Engineer: The target is a cyanovirin-N domain-containing protein from Diaporthales, possibly just one domain of it: MQVSSIITAITLALSGTTLATDGFLDSCSNFTLTDLNGVRGRSPILTATCKLNETTMWSELNLNNCLGWSAIDCSFIFPPSGGFTDSVTGCNNTFYGGDEHFGENFGCYGPCTDSNPDEYYDVFTLNSIIGNTDGSLSC

The starting binder is a nanobody: QWQLVESGGGLVQAGGSLRLSCTASGFTGRIFIMGWYRQTAGNEREWVAFINRFGRTEYADSVKGRFTISRDNAKNTVYLQMNSLKPEDTAVYYCAAFGQGLDEVSWGQGTPVTVSS

Modelled complex:
């Protein structure tokens, strides 16, 4: 009488991994993020090792495909509309802690049309839009 | 000189509510980002929420649906409404701000919050 529930839970977990659109920190590790002090036009590339069943897979994700920048809203936007990297500079990955906090305060300077300063700084929480789809990072 | 001044912390029972506030007193530039972090003894500061100058908000997964961040740009003040508090929300809560002409995030002194079971 003690065996059936564990098998069912494992089967359901495997079936539920195909459409994860956020929460990558729950199932991925070994993060890197490139070009954080980058020249305008260069895209930050997120890499990680993510779970798929009882194994892991390495993948990469171009953040320019995940986020845009609105000079009208003076902020990042999601879903993207043409990316953000041609608009922004000075990107950084501010977080406080280990891998479970990676990318929580990803931020860049970008243009703002309704203001007199040259640029505005905004941050975005990558875990809110990036997930693990069948072992691959996805947004 | 300018400073971040928090208030509103205290002792509350599980399921209760608290409202924190933080004012950027004496700052003359634009404040781009205001937010809240929290810290338990022996651990790193944990991000809780932020809000940009135009009202876009983000929350840590552990507080979504329970906490609401807001700001009053005219007063340079950020608020954190904390509802349905749990014992694991017990921490010192730090106000954070980043703004025009600053090289790094600025921090308040912290306000303790204790949620008893």
């Amino acid at each position: 009488m003690q065996v059936s529930s564990i098998i069912t839970a494992i089967t359901l977990a495997l079936s539920g991994t195909t459409l994860a659109t956020d929460g990558f920190l729950d199932s991925c590790s070994n993060f890197t993020l490139t070009d954080l002090n980058g020249v305008r036009g260069r895209s930050p590339i997120l890499t990680a090792t993510c779970k798929l069943n009882e194994t892991t897979m390495w993948s990469e994700l171009n953040l320019n495909n995940c986020l845009g920048w609105s000079a009208i809203d003076c902020s990042f936007i999601f879903p993207p509309s043409g990316g953000f990297t041609d608009s922004v500079t000075g990107c950084n990955n501010t977080f406080y802690g280990g891998d479970e906090h990676f990318g929580e305060n990803f931020g860049c300077y970008g243009p703002c049309t309704d203001s007199n300063p040259d640029e505005y700084y905004d941050v975005f929480t990558l875990n809110s839009i990036i997930g693990n789809t069948d072992g691959s990072l996805s947004c | 000189q300018w400073q971040l001044v928090e208030s509103g912390g205290g002792l509350v029972q599980a399921g209760g509510s608290l409202r924190l506030s933080c004012t950027a007193s004496g700052f003359t530039g634009r404040i781009f980002i205001m937010g809240w972090y929290r810290q338990t003894a022996g651990n790193e500061r944990e991000w809780v929420a932020f809000i940009n100058r135009f009202g876009r908000t983000e929350y840590a997964d552990s507080v979504k649906g329970r906490f609401t961040i807001s700001r009053d740009n005219a007063k340079n003040t950020v608020y954190l409404q904390m509802n349905s508090l749990k014992p694991e929300d017990t921490a010192v809560y730090y106000c954070a701000a980043f703004g025009q002409g600053l090289d790094e995030v600025s921090w308040g002194q912290g306000t303790p919050v204790t949620v008893s079971s």

Where does it sit?

Analyst: Mostly against the target's strand from Y120 to V123, which the binder's CDR1 and CDR2 loops cover with help from CDR3. Framework residues reach target Y96, E104 and N105. Numbering runs sequentially along each chain, without an antibody scheme. All structures and binding changes here are computed predictions rather than measurements.

Engineer: Binder F54, in CDR2, rests against target C74, C112 and Y120. Does F54R sacrifice binding strength?

Analyst: No, predicted strength improves greatly, and this becomes the parent, the design we build on and compare against. Arginine keeps the C74 and Y120 contacts and adds a salt bridge to target D114, the likely source of the gain. Binder E58 also gains a hydrogen bond to the target's T125 backbone.

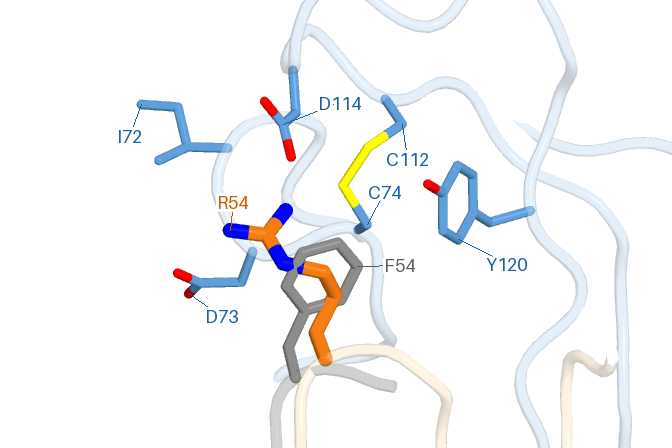
F54R near target C74, D114 and Y120, with the old side chain gray, the new one orange and target residues blue. Here and below, any dashes link polar atoms that lie close in one sampled model; the text goes by what most predictions agree on, which may be fewer bonds.

Engineer: Binder N52, in CDR2, touches and hydrogen-bonds to target D122. Is N52H better, worse or a tie?

Analyst: Far worse in the prediction, so N52 stays. No reliable pose emerges. The larger ring may not fit where the small amide meets D122.

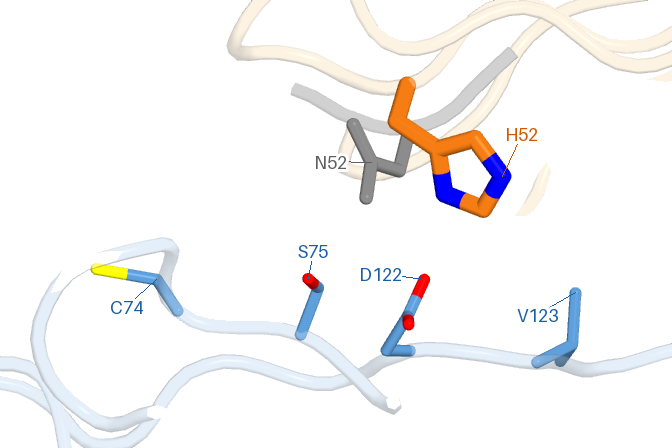
N52H beside target S75, D122 and V123.

Engineer: Next door, binder R53 lies against target Y120. I'm worried R53Y might wreck binding. Should I be?

Analyst: No, it is predicted to enhance binding, and Y53 joins the parent. Tyrosine meets the same Y120, perhaps with a better fit between two aromatic rings.

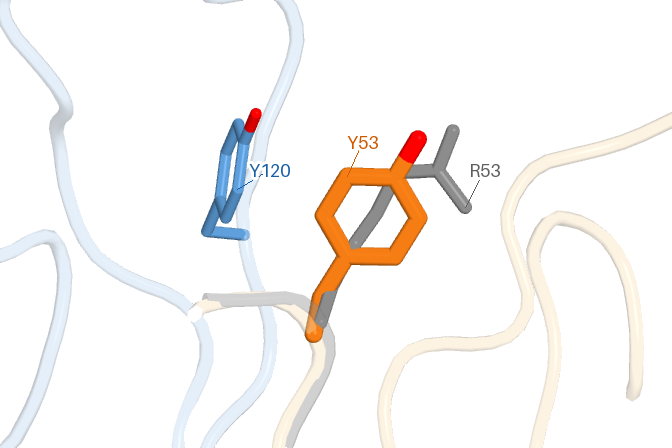
R53Y beside target Y120.

Engineer: Binder F50, in CDR2, contacts target N105 and V123. Does F50N cost any strength?

Analyst: No, predicted strength is about the same, and the parent keeps F50. Asparagine only grazes those two residues, which suggests the ring's packing is dispensable.

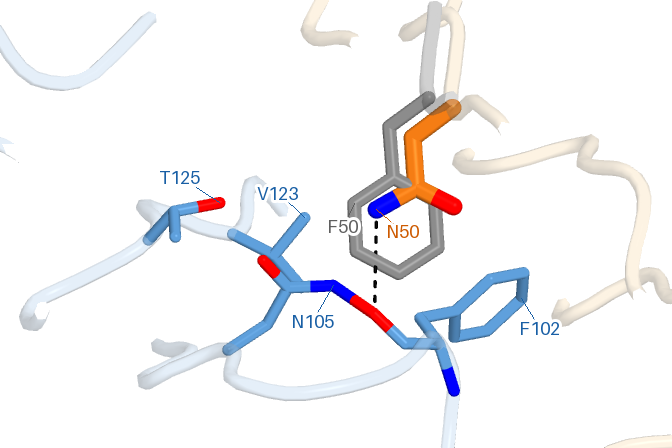
F50N near target N105, V123 and T125.

Engineer: Binder I33, in CDR1, covers target Y121, D122 and V123. Binder E58, in CDR2, touches target F124 and T125 and hydrogen-bonds to the latter's side chain and backbone. How would you tag I33K with E58W: better, worse or tie?

Analyst: Worse, by a large predicted margin, and neither is kept. The binder cannot be placed with confidence. Burying a lysine or losing the glutamate's hydrogen bonds could each hurt, but this round cannot separate them.

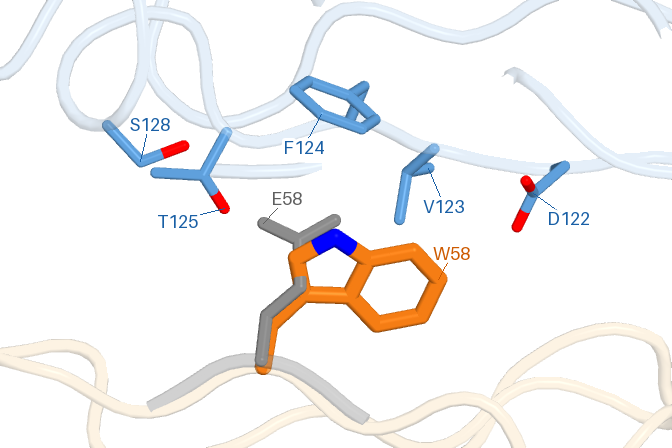
E58W, with the variant laid onto the parent's pose, near target F124, T125 and S128.

Engineer: I33V shortens that same side chain over target Y121 to V123. It comes with E104P in the binder's CDR3, where the glutamate has no consistent target contact. Should I worry about the pair?

Analyst: No, binding is expected to improve, and both enter the parent. Valine keeps all three contacts, and proline just brushes target T94. Among other shifts, binder N52 gains a hydrogen bond to target S75, while CDR3 loses contact with target F95. Valine may fit more neatly, or proline may stiffen the loop, but neither can be credited alone.

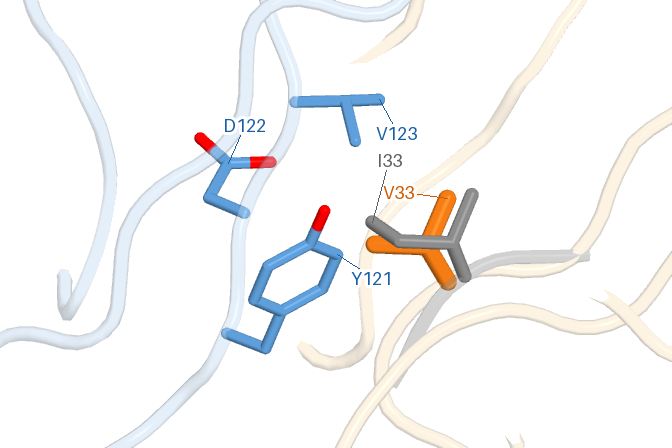
I33V against target Y121, D122 and V123.

Engineer: Binder Y53 leans on target Y120. Does removing its hydroxyl with Y53F sacrifice strength?

Analyst: Yes, predicted strength drops, so Y53 stays. Phenylalanine still meets Y120, but binder Y37 loses contact with target Y96, and binder N52 loses its bond to target S75. The hydroxyl seems to matter, though no direct contact explains why.

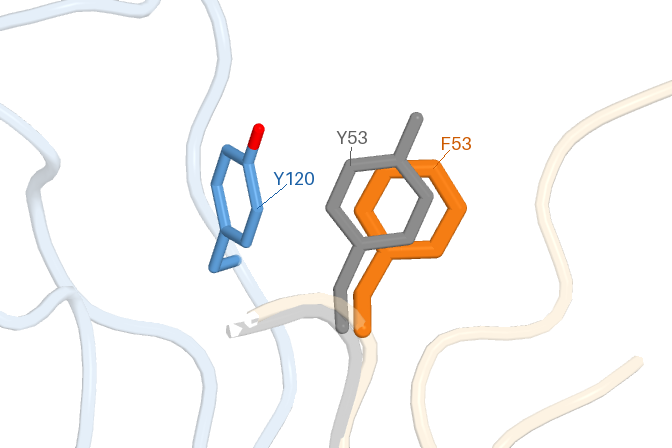
Y53F next to target Y120.

Engineer: Binder F32, in CDR1, sits against target Y120 and Y121. Better, worse or tie for F32L?

Analyst: Worse, as modelled, so F32 remains. Leucine touches both tyrosines, though binder N52 again loses its bond to target S75. A flat ring probably matches this aromatic patch better than a branched chain.

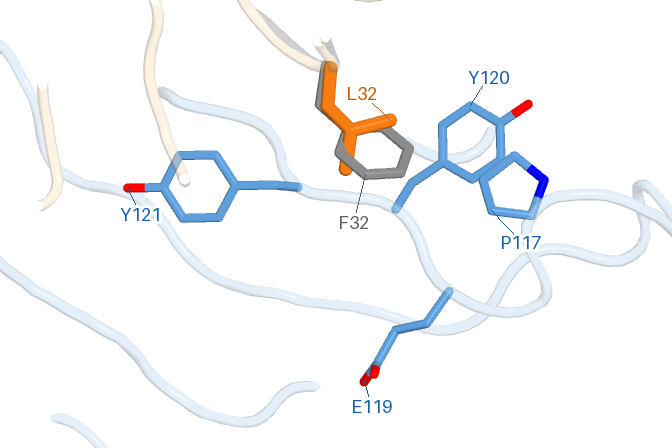
F32L beside target Y120 and Y121.

Engineer: Binder R56, in CDR2, forms a salt bridge with target D122, hydrogen-bonds to the target's V123 backbone and touches its F124. Could R56A wreck binding?

Analyst: Yes, binding is predicted to worsen sharply, and R56 stays. Alanine holds no stable contact with the target, and binder Y37 and N52 each lose an interaction too. A methyl group offers neither charge nor reach, which likely explains the drop.

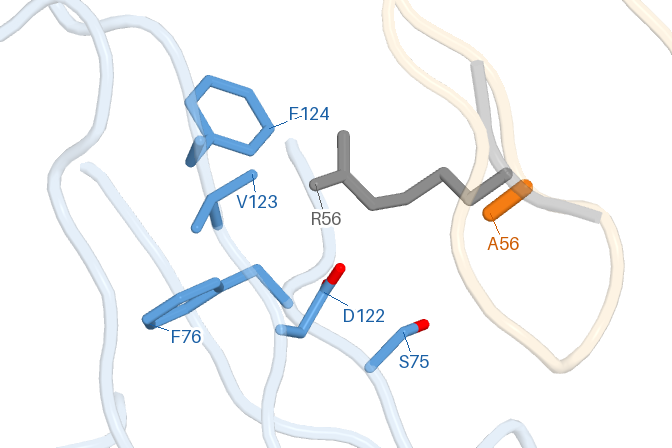
R56A near target D122, V123 and F124.

Engineer: In the current parent, binder F50 rests on target V123 and F124. Does F50E give up strength?

Analyst: Yes, a great deal of predicted strength, so it is dropped. There is no dependable pose to inspect. Since neutral asparagine is tolerated in an earlier parent, the likelier problem is negative charge beside hydrophobic residues on an already acidic surface.

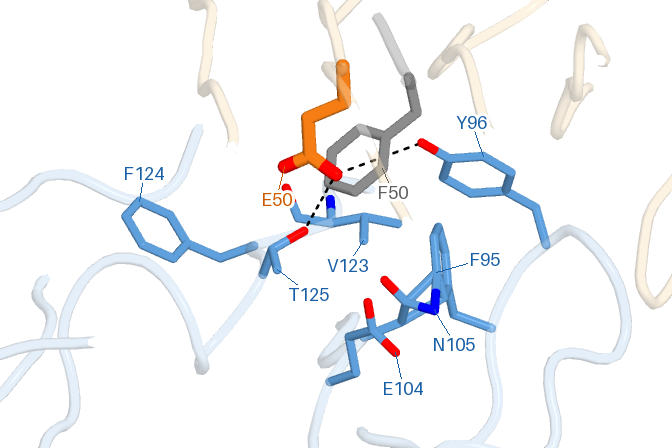
F50E near target E104, V123 and F124.

Engineer: Binder Y53 contacts target Y120, while binder E58 touches target F124 and hydrogen-bonds to target T125. Is Y53R with E58F better, worse or a tie?

Analyst: Far worse by prediction, and the parent stands. The pose shifts, and arginine scarcely reaches Y120. Phenylalanine lies against target V123, F124 and T125 without the hydrogen bonds. Both mutations may contribute, since arginine already trails tyrosine at 53 in an earlier round.

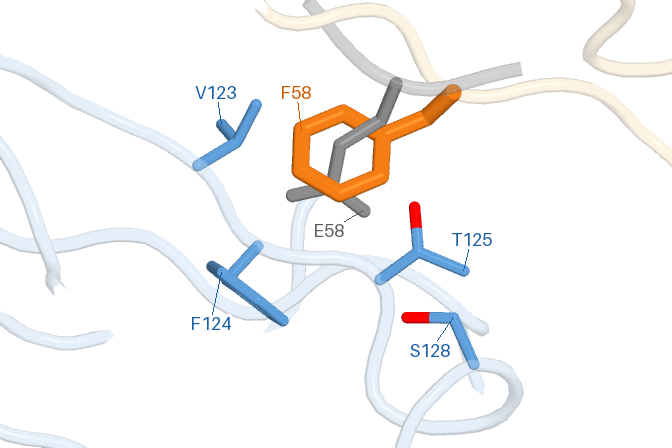
E58F beside target V123, F124 and T125.

Engineer: E58T alone replaces that same partner of target F124 and T125 with another polar residue. Should I be concerned?

Analyst: Yes, predicted binding falls steeply, so E58 stays. Threonine makes only glancing contact with T125 and is probably too short to reproduce the hydrogen bonds. This round isolates position 58, and suggests that polarity alone is not enough there.

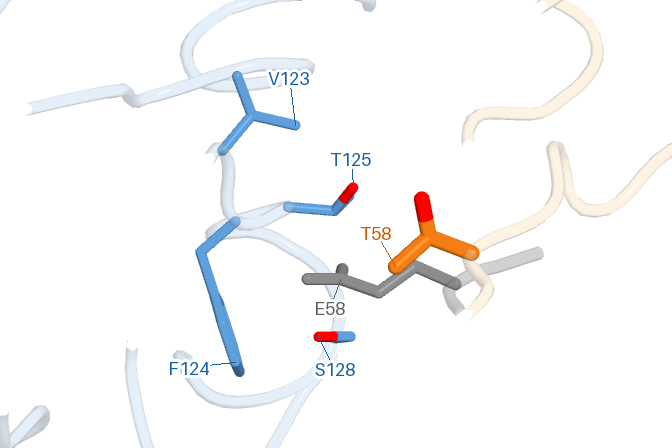
E58T near target F124, T125 and S128.

Engineer: Back to binder R56, with its salt bridge to target D122 and its hold on target V123 and F124. Does R56N sacrifice strength?

Analyst: Yes, the predicted loss is large, and R56 is retained. Asparagine merely skims target D73 and S75. As with alanine, the result points to a need for a long, positively charged side chain.

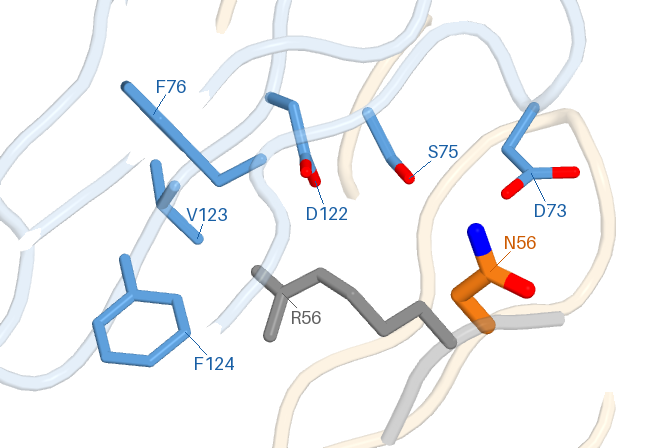
R56N among target D73, S75 and D122.

Engineer: Binder Q100, in CDR3, hydrogen-bonds through its backbone to target Y109. Tag Q100L as better, worse or tie.

Analyst: A predicted tie, so the parent keeps Q100. Leucine has no lasting contact with the target, which suggests that the backbone bond contributes little.

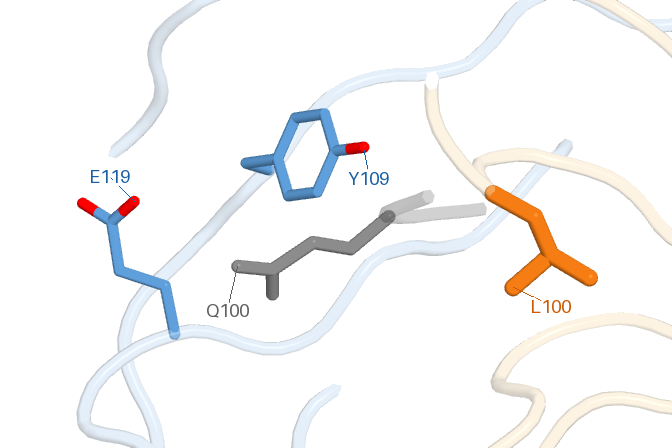
Q100L near target Y109 and E119.

Engineer: Binder F98, also in CDR3, presses on target N105 and Y121. I'm worried about F98M. Should I be?

Analyst: No, it seems to leave predicted binding alone, and F98 stays. Methionine only lightly touches target N105, Y121 and V123, so close ring packing looks optional here. The bond from binder N52 to target S75 disappears in this tie too, so its loss alone is a poor explanation for the drops in other rounds.

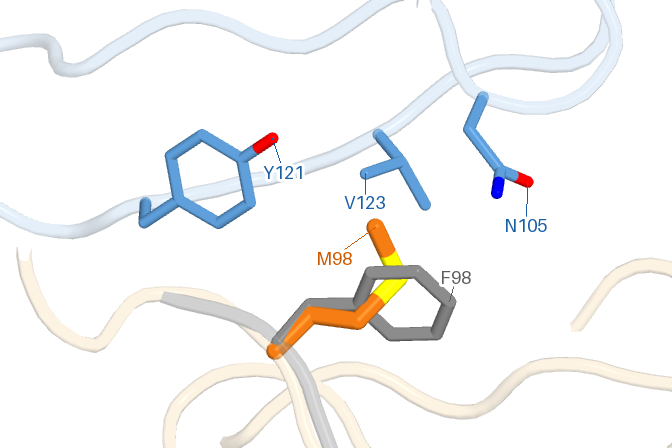
F98M beside target N105, Y121 and V123.

Engineer: F98Y adds a hydroxyl to that same ring against target N105 and Y121. Does it cost strength?

Analyst: No, computed strength is preserved, and the parent is unchanged. Tyrosine keeps both contacts, hydrogen-bonds to N105 and reaches target V123, while the binder's G99 backbone bonds to target Y109. However, binder V33 loses target V123 and binder N52 loses target S75, so gains and losses may cancel.

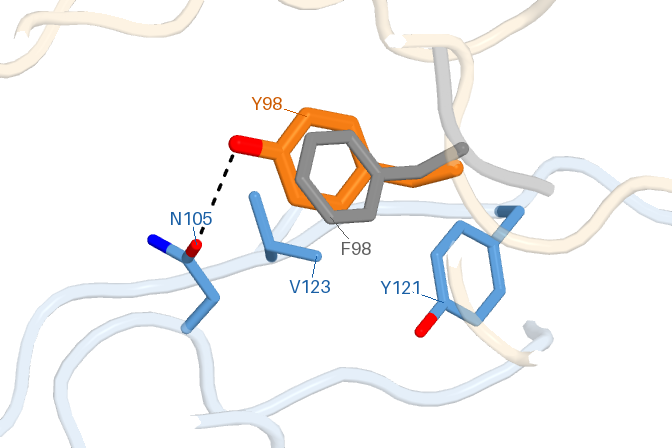
F98Y beside target N105, Y121 and V123.

Engineer: Y53Q swaps the binder's ring on target Y120 for an amide. Better, worse or tie?

Analyst: Worse in the prediction, so Y53 remains. Glutamine still touches Y120, but among other changes binder R30 loses its hydrogen bond to that residue, and binder V33 loses target D122. With arginine and phenylalanine also behind tyrosine, the position seems to prefer a ring and a hydroxyl together.

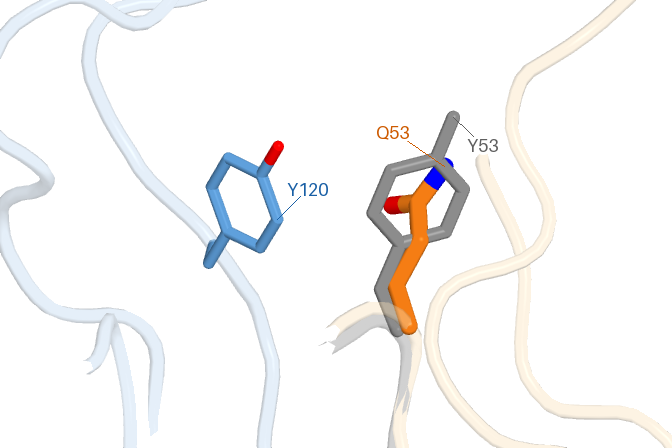
Y53Q next to target Y120.

Engineer: Which design ranks highest overall?

Analyst: The one carrying I33V, R53Y, F54R and E104P. It has a confidently modelled interface and is predicted to bind far better than the start: QWQLVESGGGLVQAGGSLRLSCTASGFTGRIFVMGWYRQTAGNEREWVAFINYRGRTEYADSVKGRFTISRDNAKNTVYLQMNSLKPEDTAVYYCAAFGQGLDPVSWGQGTPVTVSS

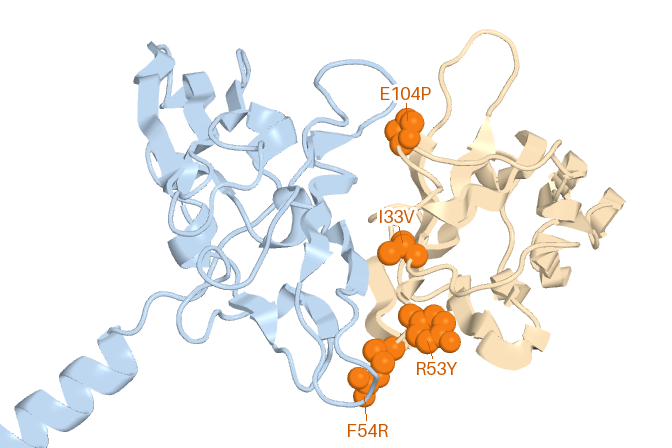
The whole final complex, with the target pale blue, the binder pale orange and the side chains that differ from the start as orange spheres.

Engineer: So what does this target want from a binder?

Analyst: The predictions favor long, charged side chains in CDR2, each with a specific partner: R54 for target D114, R56 for target D122 and the V123 backbone, and E58 for target T125. Among them, the small amide of binder N52 suits target D122. Against the target's tyrosines they favor rings, with binder Y53 on Y120 and binder F32 across Y120 and Y121. Binder V33 and P104 are favored as a pair.

Binder positions 98 and 100 tolerate the substitutions tried, and 50 accepts asparagine. The predictions argue against shortening 56 or 58, putting histidine at 52 or placing glutamate at 50. Lysine at 33 and aromatic rings at 58 are also suspect, though they appear only in paired mutations.